# Fitting a minibinder to a bacterial sugar-binding protein

How can one small protein satisfy exposed backbone groups, cover hydrophobic side chains and accommodate acidic loops all at once? That is the problem posed by this site on a bacterial bifunctional protein (secreted sugar binding protein/sugar hydrolase). All structures and binding outcomes here are computed, not measured.

The target sequence, possibly a single domain: MMFWSDETDPCCSQKLVQMRTYDGKTWQDKSDTVAASAQASRPGMARVSTLPNGNYFMSYEICGPQNCVAYSRTSTDGWNYGTPTDLGTIIRSSTGQYFEHAPSSVWTPNGGGAGKLIAVGQVLHEADGSVSAQNGQLLFVNSALDGSGAWTVEAAPVPVPTAFDDPCPNYSDALLPSTDGKELLELASDYNASHVCQTYLGKLPQ

The starting 82-residue binder: HYYRYFYLEIDFDIDLDDLSDDQKEELEEILIMIQMAQQQINQKFKEAYKKGKPLSDAEFYKIMTDFAEMAISMINIFLSLS

The two are predicted to dock like this:
């Protein structure tokens, strides 16, 4: 399954689209994941995590009128994420905090019961819209695997890159589960001492 | 107007509980390599856009297809050896 932003108006709008391949050679079944609309003019930056119940969790951003706020949706088959004109559910903490730009998300079994979701975005806002004093330092956590309700916050053990003007660190954060379920893996990009952009891997005990 | 970005989600039929610790570690290395390659490809899309030379649809689809074929092949090789 491939997810990307497809331009619908060269000046002003795009939609989030999906295609699938079975052989890695030919793509089929192109369809809208999030349609372009007055409220959702620039959706993008999708990430997908598989859940233990066979469902799928997607995080994405909506730029334009939604100010790049991070949203989520779920799927029962990894293909149908609901009505394309729906905005989805904002990823929001119990104090009303939210992310702007490039959310990344993962499921991990280390949350009791059916595990937990972890989400992070590039810029952390307080409920009033101001950039948080803890920007780059917090992860959101949710034991509701549909992403419903308010997310709790935990300290990020590795700083999240927040620079948006530099193509190396910008949009570079990605979360992965370890295959043994005991660690959270974080990829991020930054320059090395020779000014070459490298992708780094961090491991976080769960 | 906007730079290219993609995300590849791969469904494969592996029960992680059936894997040994060594097989889990090997699979994890493969999944990390796939994600790192995807991150580096998307970073190159950002660089091309910022230089005023965004990729064409044909270039973008070719890169996505080549990446998907490579990623699926790596997983299938792991499955054949485990």
């Amino acid at each position: 399954m491939m997810f990307w932003s497809d331009e619908t108006d060269p000046c002003c709008s795009q939609k989030l689209v999906q295609m699938r391949t079975y052989d890695g050679k030919t793509w089929q079944d192109k369809s809208d994941t999030v349609a372009a609309s007055a409220q959702a003019s620039r959706p993008g930056m999708a990430r997908v995590s598989t859940l233990p119940n066979g469902n799928y969790f997607m995080s994405y951003e909506i730029c334009g009128p939604q100010n790049c706020v991070a949203y989520s949706r779920t799927s029962t088959d990894g293909w149908n994420y609901g009505t394309p004109t729906d905005l989805g559910t904002i990823i929001r903490s119990s104090t009303g905090q939210y992310f702007e730009h490039a959310p990344s998300s993962v499921w991990t079994p280390n949350g009791g019961g059916a595990g937990k979701l972890i989400a992070v975005g590039q810029v952390l806002h307080e409920a009033d819209g101001s950039v948080s004093a803890q920007n780059g330092q917090l992860l959101f956590v949710n034991s509701a695997l549909d992403g419903s309700g308010a997310w709790t916050v935990e300290a990020a053990p590795v700083p999240v890159p927040t620079a948006f003007d530099d193509p190396c660190p910008n949009y570079s954060d990605a979360l992965l589960p370890s295959t043994d379920g005991k660690e959270l893996l974080e990829l991020a990009s930054d320059y090395n001492a020779s000014h070459v952009c490298q992708t780094y891997l961090g491991k976080l005990p769960q | 107007h906007y730079y290219r970005y993609f995300y590849l989600e791969i469904d494969f039929d592996i029960d992680l509980d059936d894997l040994s610790d060594d097989q889990k570690e090997e699979l994890e290395e493969i999944l990390i390599m796939i994600q790192m390659a995807q991150q580096q490809i998307n970073q190159k899309f950002k660089e091309a856009y910022k230089k005023g030379k965004p990729l064409s649809d044909a270039e973008f689809y070719k890169i996505m297809t080549d990446f998907a074929e490579m990623a699926i092949s790596m997983i299938n090789i792991f499955l054949s050896l485990s």

The binder meets the target through a strand, nearby loops and two helices. Each variant makes replacements in the current lead, initially the starting design. Residues belong to the binder unless marked as the target's.

## Y2N+F60W

How does Y2N+F60W look for binding? Unremarkable, with predicted binding unchanged. Loop position 2 trades contact with target R42 for a hydrogen bond to target Q14. In the second helix, either aromatic ring at 60 rests against target W4.

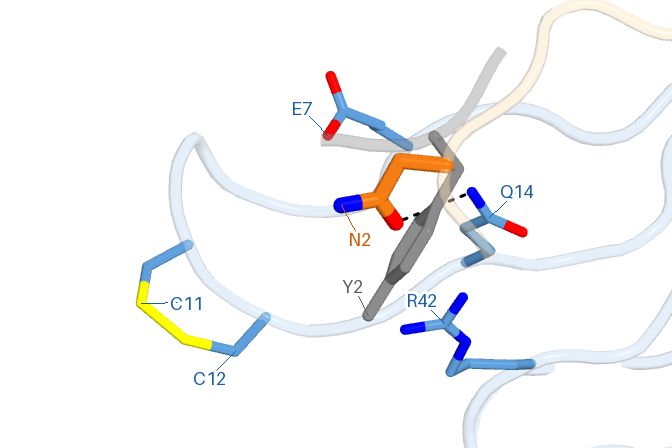
Y2N near target Q14 and R42, with the old side chain gray, the new one orange and target residues blue. The close-ups each come from a single predicted structure, whose polar contacts are dashed; the discussion ignores those that don't recur across predictions.

## Y2R+M36L

Is Y2R+M36L worth synthesizing for tighter binding? Probably not; predicted binding looks unchanged. R2 leaves target R42 and only grazes target E7. In the first helix, leucine preserves methionine's contacts with target L187 and T199.

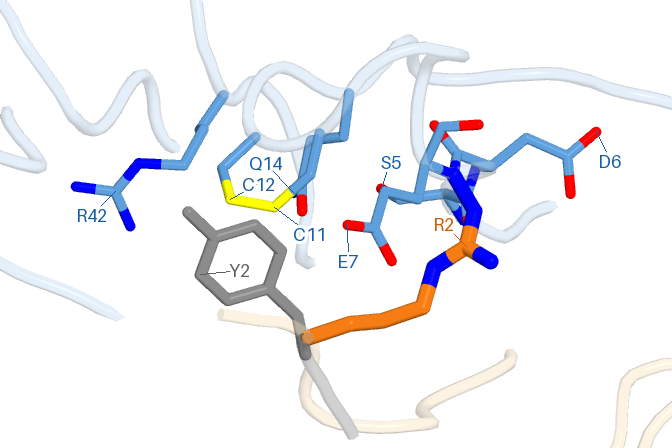
Y2R with target E7, Q14 and R42.

## Y2K+E69K

Would Y2K+E69K hold the target more firmly? No, about as firmly as before, by prediction. K2 lies against target E7, while the charge reversal in the second helix gives up contact with target K25.

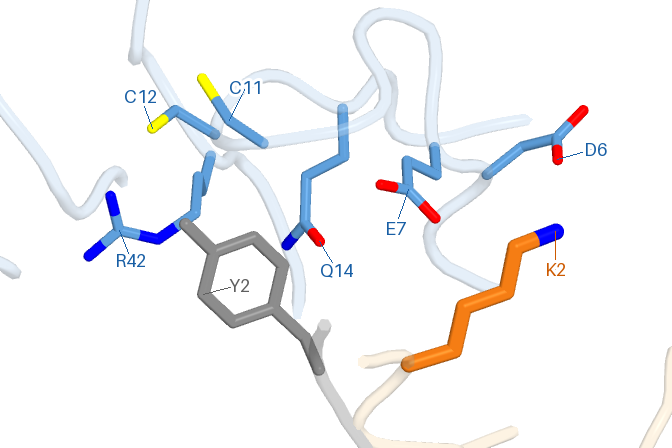
Y2K with target D6, E7 and R42.

## Y2F+Q40S

Does Y2F+Q40S make the association less stable? No, computed stability is about the same. F2 keeps target R42 and adds target P10, C11 and C12, without evident benefit. Position 40 makes no lasting contact either way.

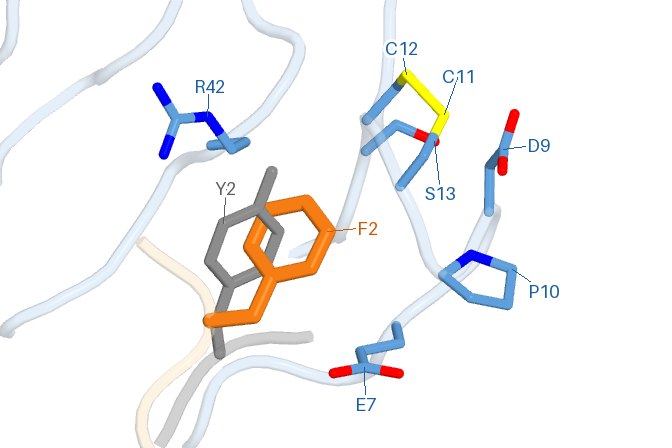
Y2F with target P10, C11, C12 and R42.

## K24R+K50V

How does K24R+K50V look? Predicted binding is unchanged. In the first helix, arginine retains lysine's charge and its contacts with target T179 and D180. Valine cannot supply K50's hydrogen bond to the backbone of target D165, which seems dispensable.

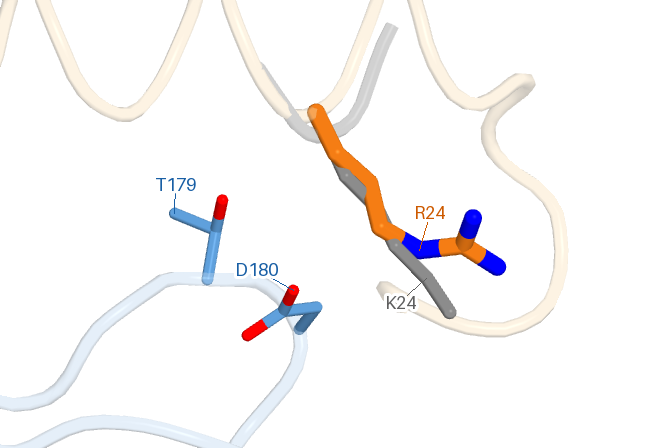
K24R beside target T179 and D180.

## F6Y+M64F

Is F6Y+M64F worth making for a tighter grip? Probably not; modelled binding stays level. Both positions lose contact with target M2, and Y6 only brushes target F3 and W4. The contacts do not explain this tolerance.

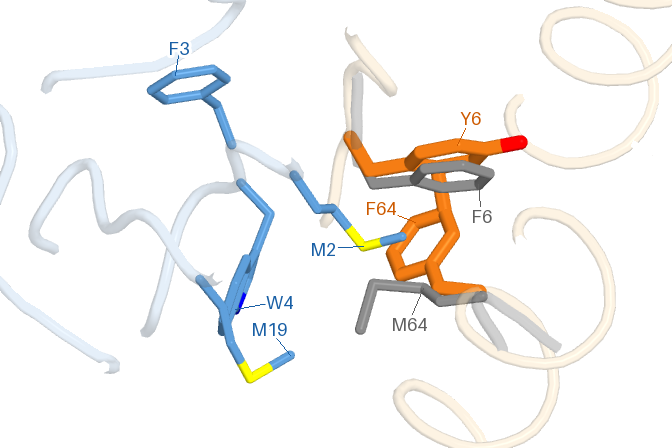
F6Y+M64F with target M2, F3, W4 and M19.

## E25D+Q40I

Would E25D+Q40I hold on more firmly? No, the predicted grip is similar. Both sit at the margins: either acid at 25 scarcely reaches target T179, and I40 finds no steady partner.

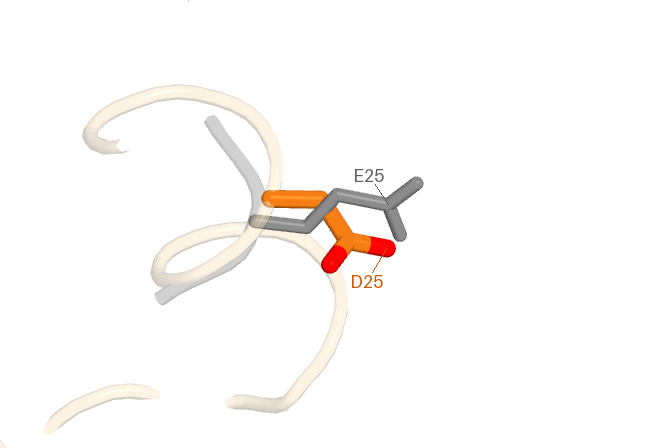
E25D, with no target residue close enough to draw.

## E28Q+F60M

Does E28Q+F60M destabilize the complex? No, predicted stability is similar. Neutralizing first-helix E28 removes likely repulsion from target D180 and E183, but also a salt bridge to target K203, so the effects may cancel. M60 retains only slight contact with target W4.

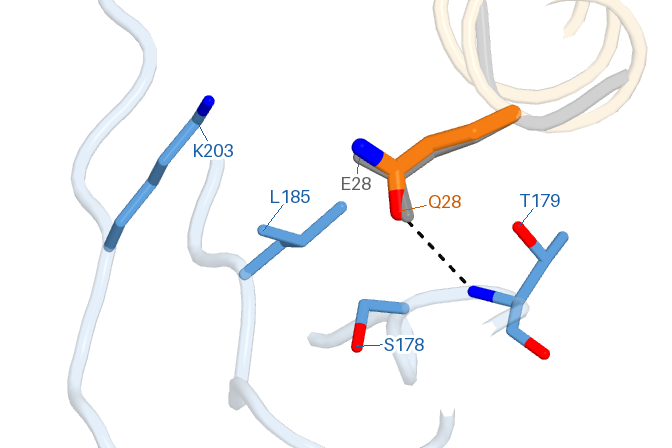
E28Q with target S178, T179, L185 and K203.

## F6L+L27M

How does F6L+L27M look for binding? Unremarkable, by prediction. Leucine still covers target M2, suggesting that this contact needs no ring. Position 27 loosens against target T179, while Y5 gains a backbone hydrogen bond with target S5.

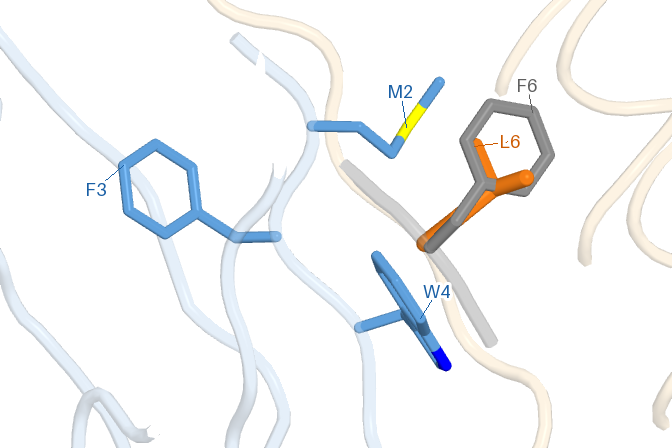
F6L beside target M2, F3 and W4.

## H1Y+Q40T

Does H1Y+Q40T merit synthesis for tighter binding? Probably not; computed binding looks unchanged. Tyrosine loses histidine's hydrogen bond to target E7, and position 40 again stays out of the interface.

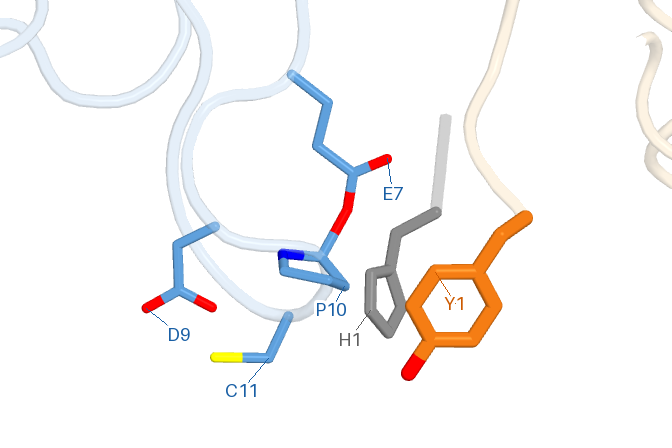
H1Y with target E7, D9 and P10.

## Y2R+E28D

Would Y2R+E28D grip more firmly? No, about as firmly in the model. R2 forms salt bridges with target E7 and D9, but the shorter D28 loses target L185 and K203. Gains may offset losses, though Y2R brings no benefit alongside M36L either.

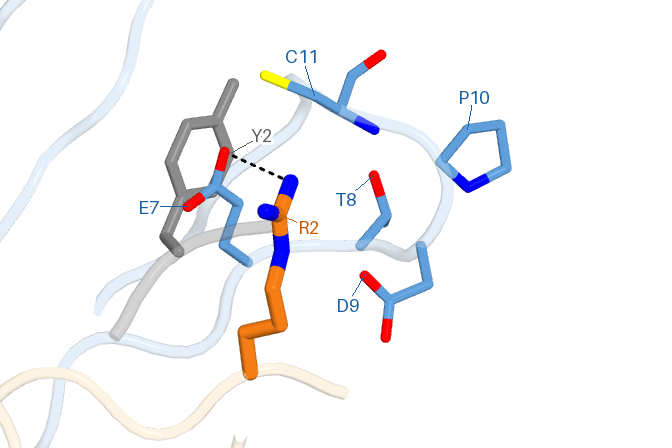
Y2R near target E7 and D9, with the old binder laid onto the new pose.

## E9S+E25V

Does E9S+E25V weaken the association? No, expected stability is about the same. S9 loses contact with target V48 but keeps the strand's backbone hydrogen bond to target M1, which needs no long side chain. V25 remains peripheral.

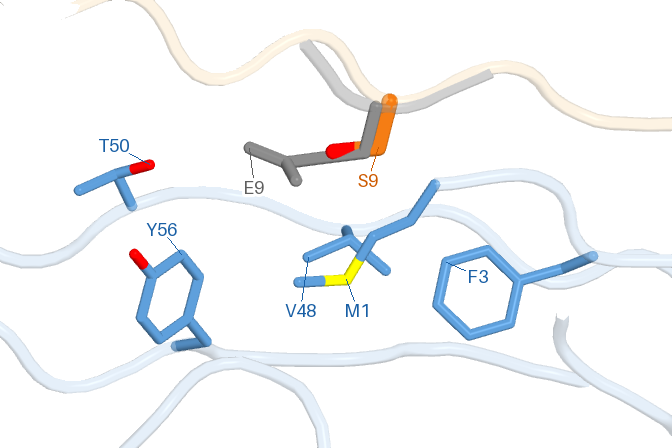
E9S with target M1, V48 and T50.

## Y7F+E69Q

How does Y7F+E69Q look? Predicted binding holds steady. Removing the hydroxyl at strand position 7 costs a hydrogen bond to the backbone of target V48, while the ring keeps its contacts. Q69's amide adds a bond to the backbone of target G24.

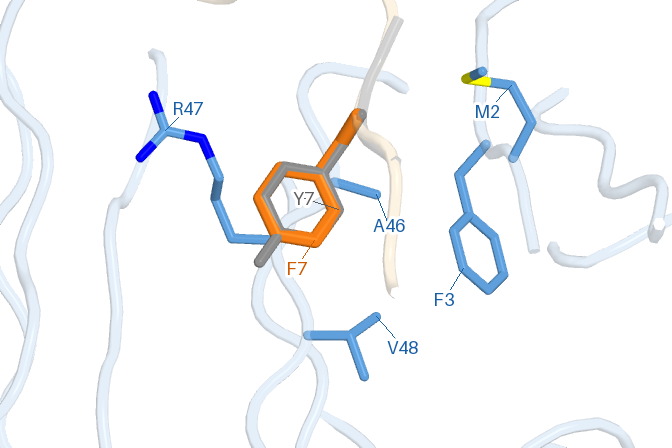
Y7F with target F3, A46, R47 and V48.

## H1G+Y7S

Is H1G+Y7S worth synthesizing for tighter binding? Yes, likely so: predicted binding improves, and this variant becomes the current lead. S7 gives up the ring's contacts with target A46, R47 and V48, stays paired with target F3, and hydrogen-bonds to the backbone of target A46. G1 bonds through its backbone to target E7 and P10.

A short hydroxyl side chain may suit this backbone-lined spot, and flexible glycine may help the terminus settle. Neither replacement is tested alone, so the credit belongs to the pair.

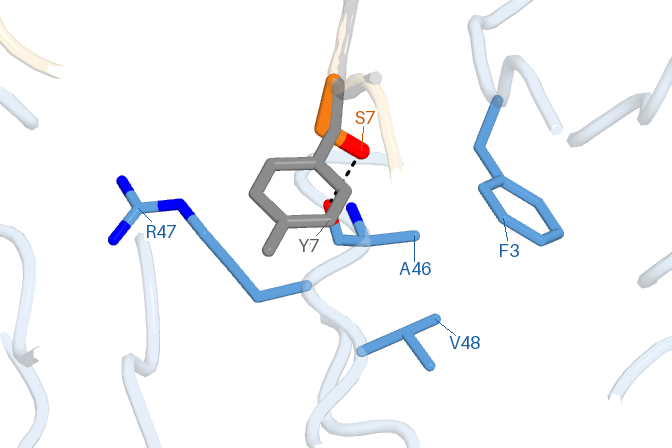
Y7S with target F3, A46, R47 and V48.

## Y3H+K46M

Would adding Y3H+K46M hold the target more firmly? No, it is predicted to match the current lead. H3 hydrogen-bonds to target Y171 instead of N170 and leaves target M45. M46 exchanges lysine's bonds to the backbone of target P167 and N170 for broader contact along that loop, perhaps an even trade.

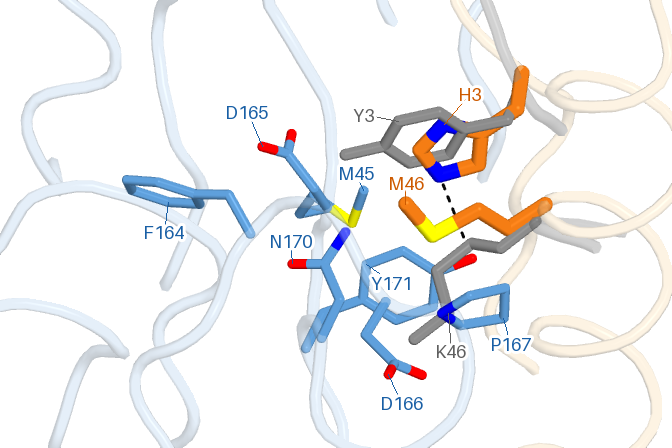
Y3H+K46M with target M45, P167, N170 and Y171.

## D22E+Q39I

Does D22E+Q39I make the association less stable? No, it is predicted to become more stable, and both replacements join the current lead. In the first helix, I39 gives up glutamine's hydrogen bond to the backbone of target S172 and nestles against target S172 and L187. Nearby, Q43 gains a bond to target S189, although G1 loses its bond to target P10.

A branched hydrocarbon plausibly suits the neighboring target leucine better than an amide does. Position 22 has no steady contact before or after, but an indirect contribution remains possible.

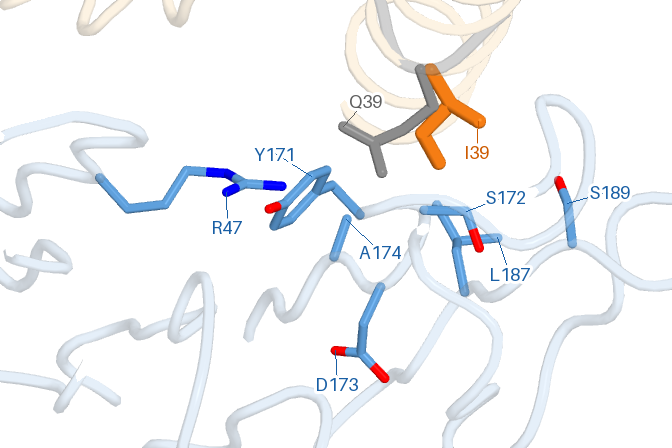
Q39I with target S172, L187 and S189.

## R4F+Y5N

How does R4F+Y5N look for binding? Poor; predicted binding deteriorates, and the current lead stays. N5 gains a backbone bond with target S5 but loses tyrosine's contact with target Y171 and hydrogen bond to target R47. F4 only skims the target, where R4 has no steady contact. Losing tyrosine's reach is a plausible cause, though R4F may contribute.

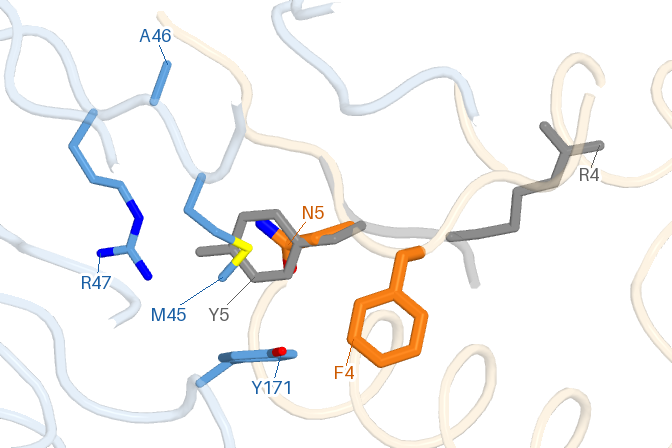
R4F+Y5N with target M45, R47 and Y171.

## F6Y+K46L

Is F6Y+K46L worth making for tighter binding? No, it is predicted to bind worse and is set aside. L46 keeps target P167 and adds target N170 and Y171, but Y6 leaves target M2, and Y5 loses its bond to target R47. Since F6Y and K46M are each tolerated in other pairings, the cause may be leucine itself or this combination.

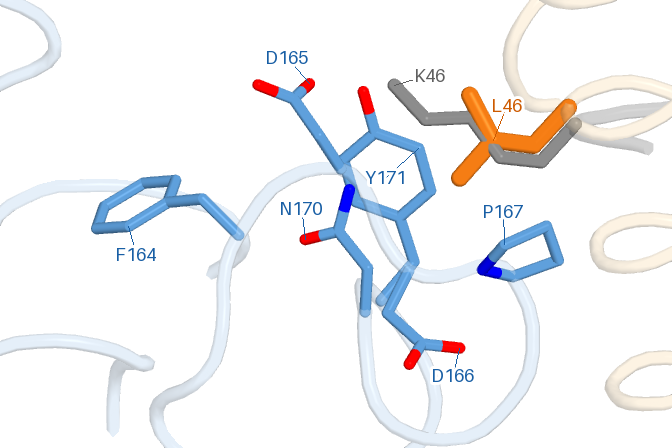
K46L with target P167, N170 and Y171.

## H1G+Y7S+D22E+Q39I

The best design by prediction carries these four replacements: GYYRYFSLEIDFDIDLDDLSDEQKEELEEILIMIQMAQIQINQKFKEAYKKGKPLSDAEFYKIMTDFAEMAISMINIFLSLS

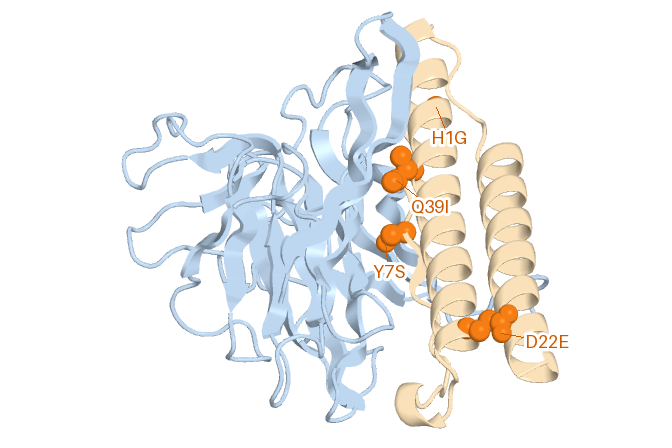
The final complex, with the target pale blue, the binder pale orange and side chains that differ from the start as orange spheres.

What does this target want? The predictions favor a strand whose positions 7 and 9 pair with the backbone of target F3 and M1, with small, polar serine at 7 accompanied by glycine at 1. Along the first helix, they favor hydrophobic side chains at 32, 36 and 39 against target L185 and L187, with I39 tested only alongside E22. Polar residues at 28 and 43 supply flanking hydrogen bonds. In the second helix, nonpolar F60, M64 and A68 cover target W4, M2 and W27, though 60 and 64 tolerate other hydrophobic residues.

The predictions also favor keeping Y5, whose bond to target R47 disappears in both weaker variants, and avoiding R4F+Y5N and F6Y+K46L. They show no reward for extra contacts at position 2 or for the replacements tried at peripheral positions 25 and 40.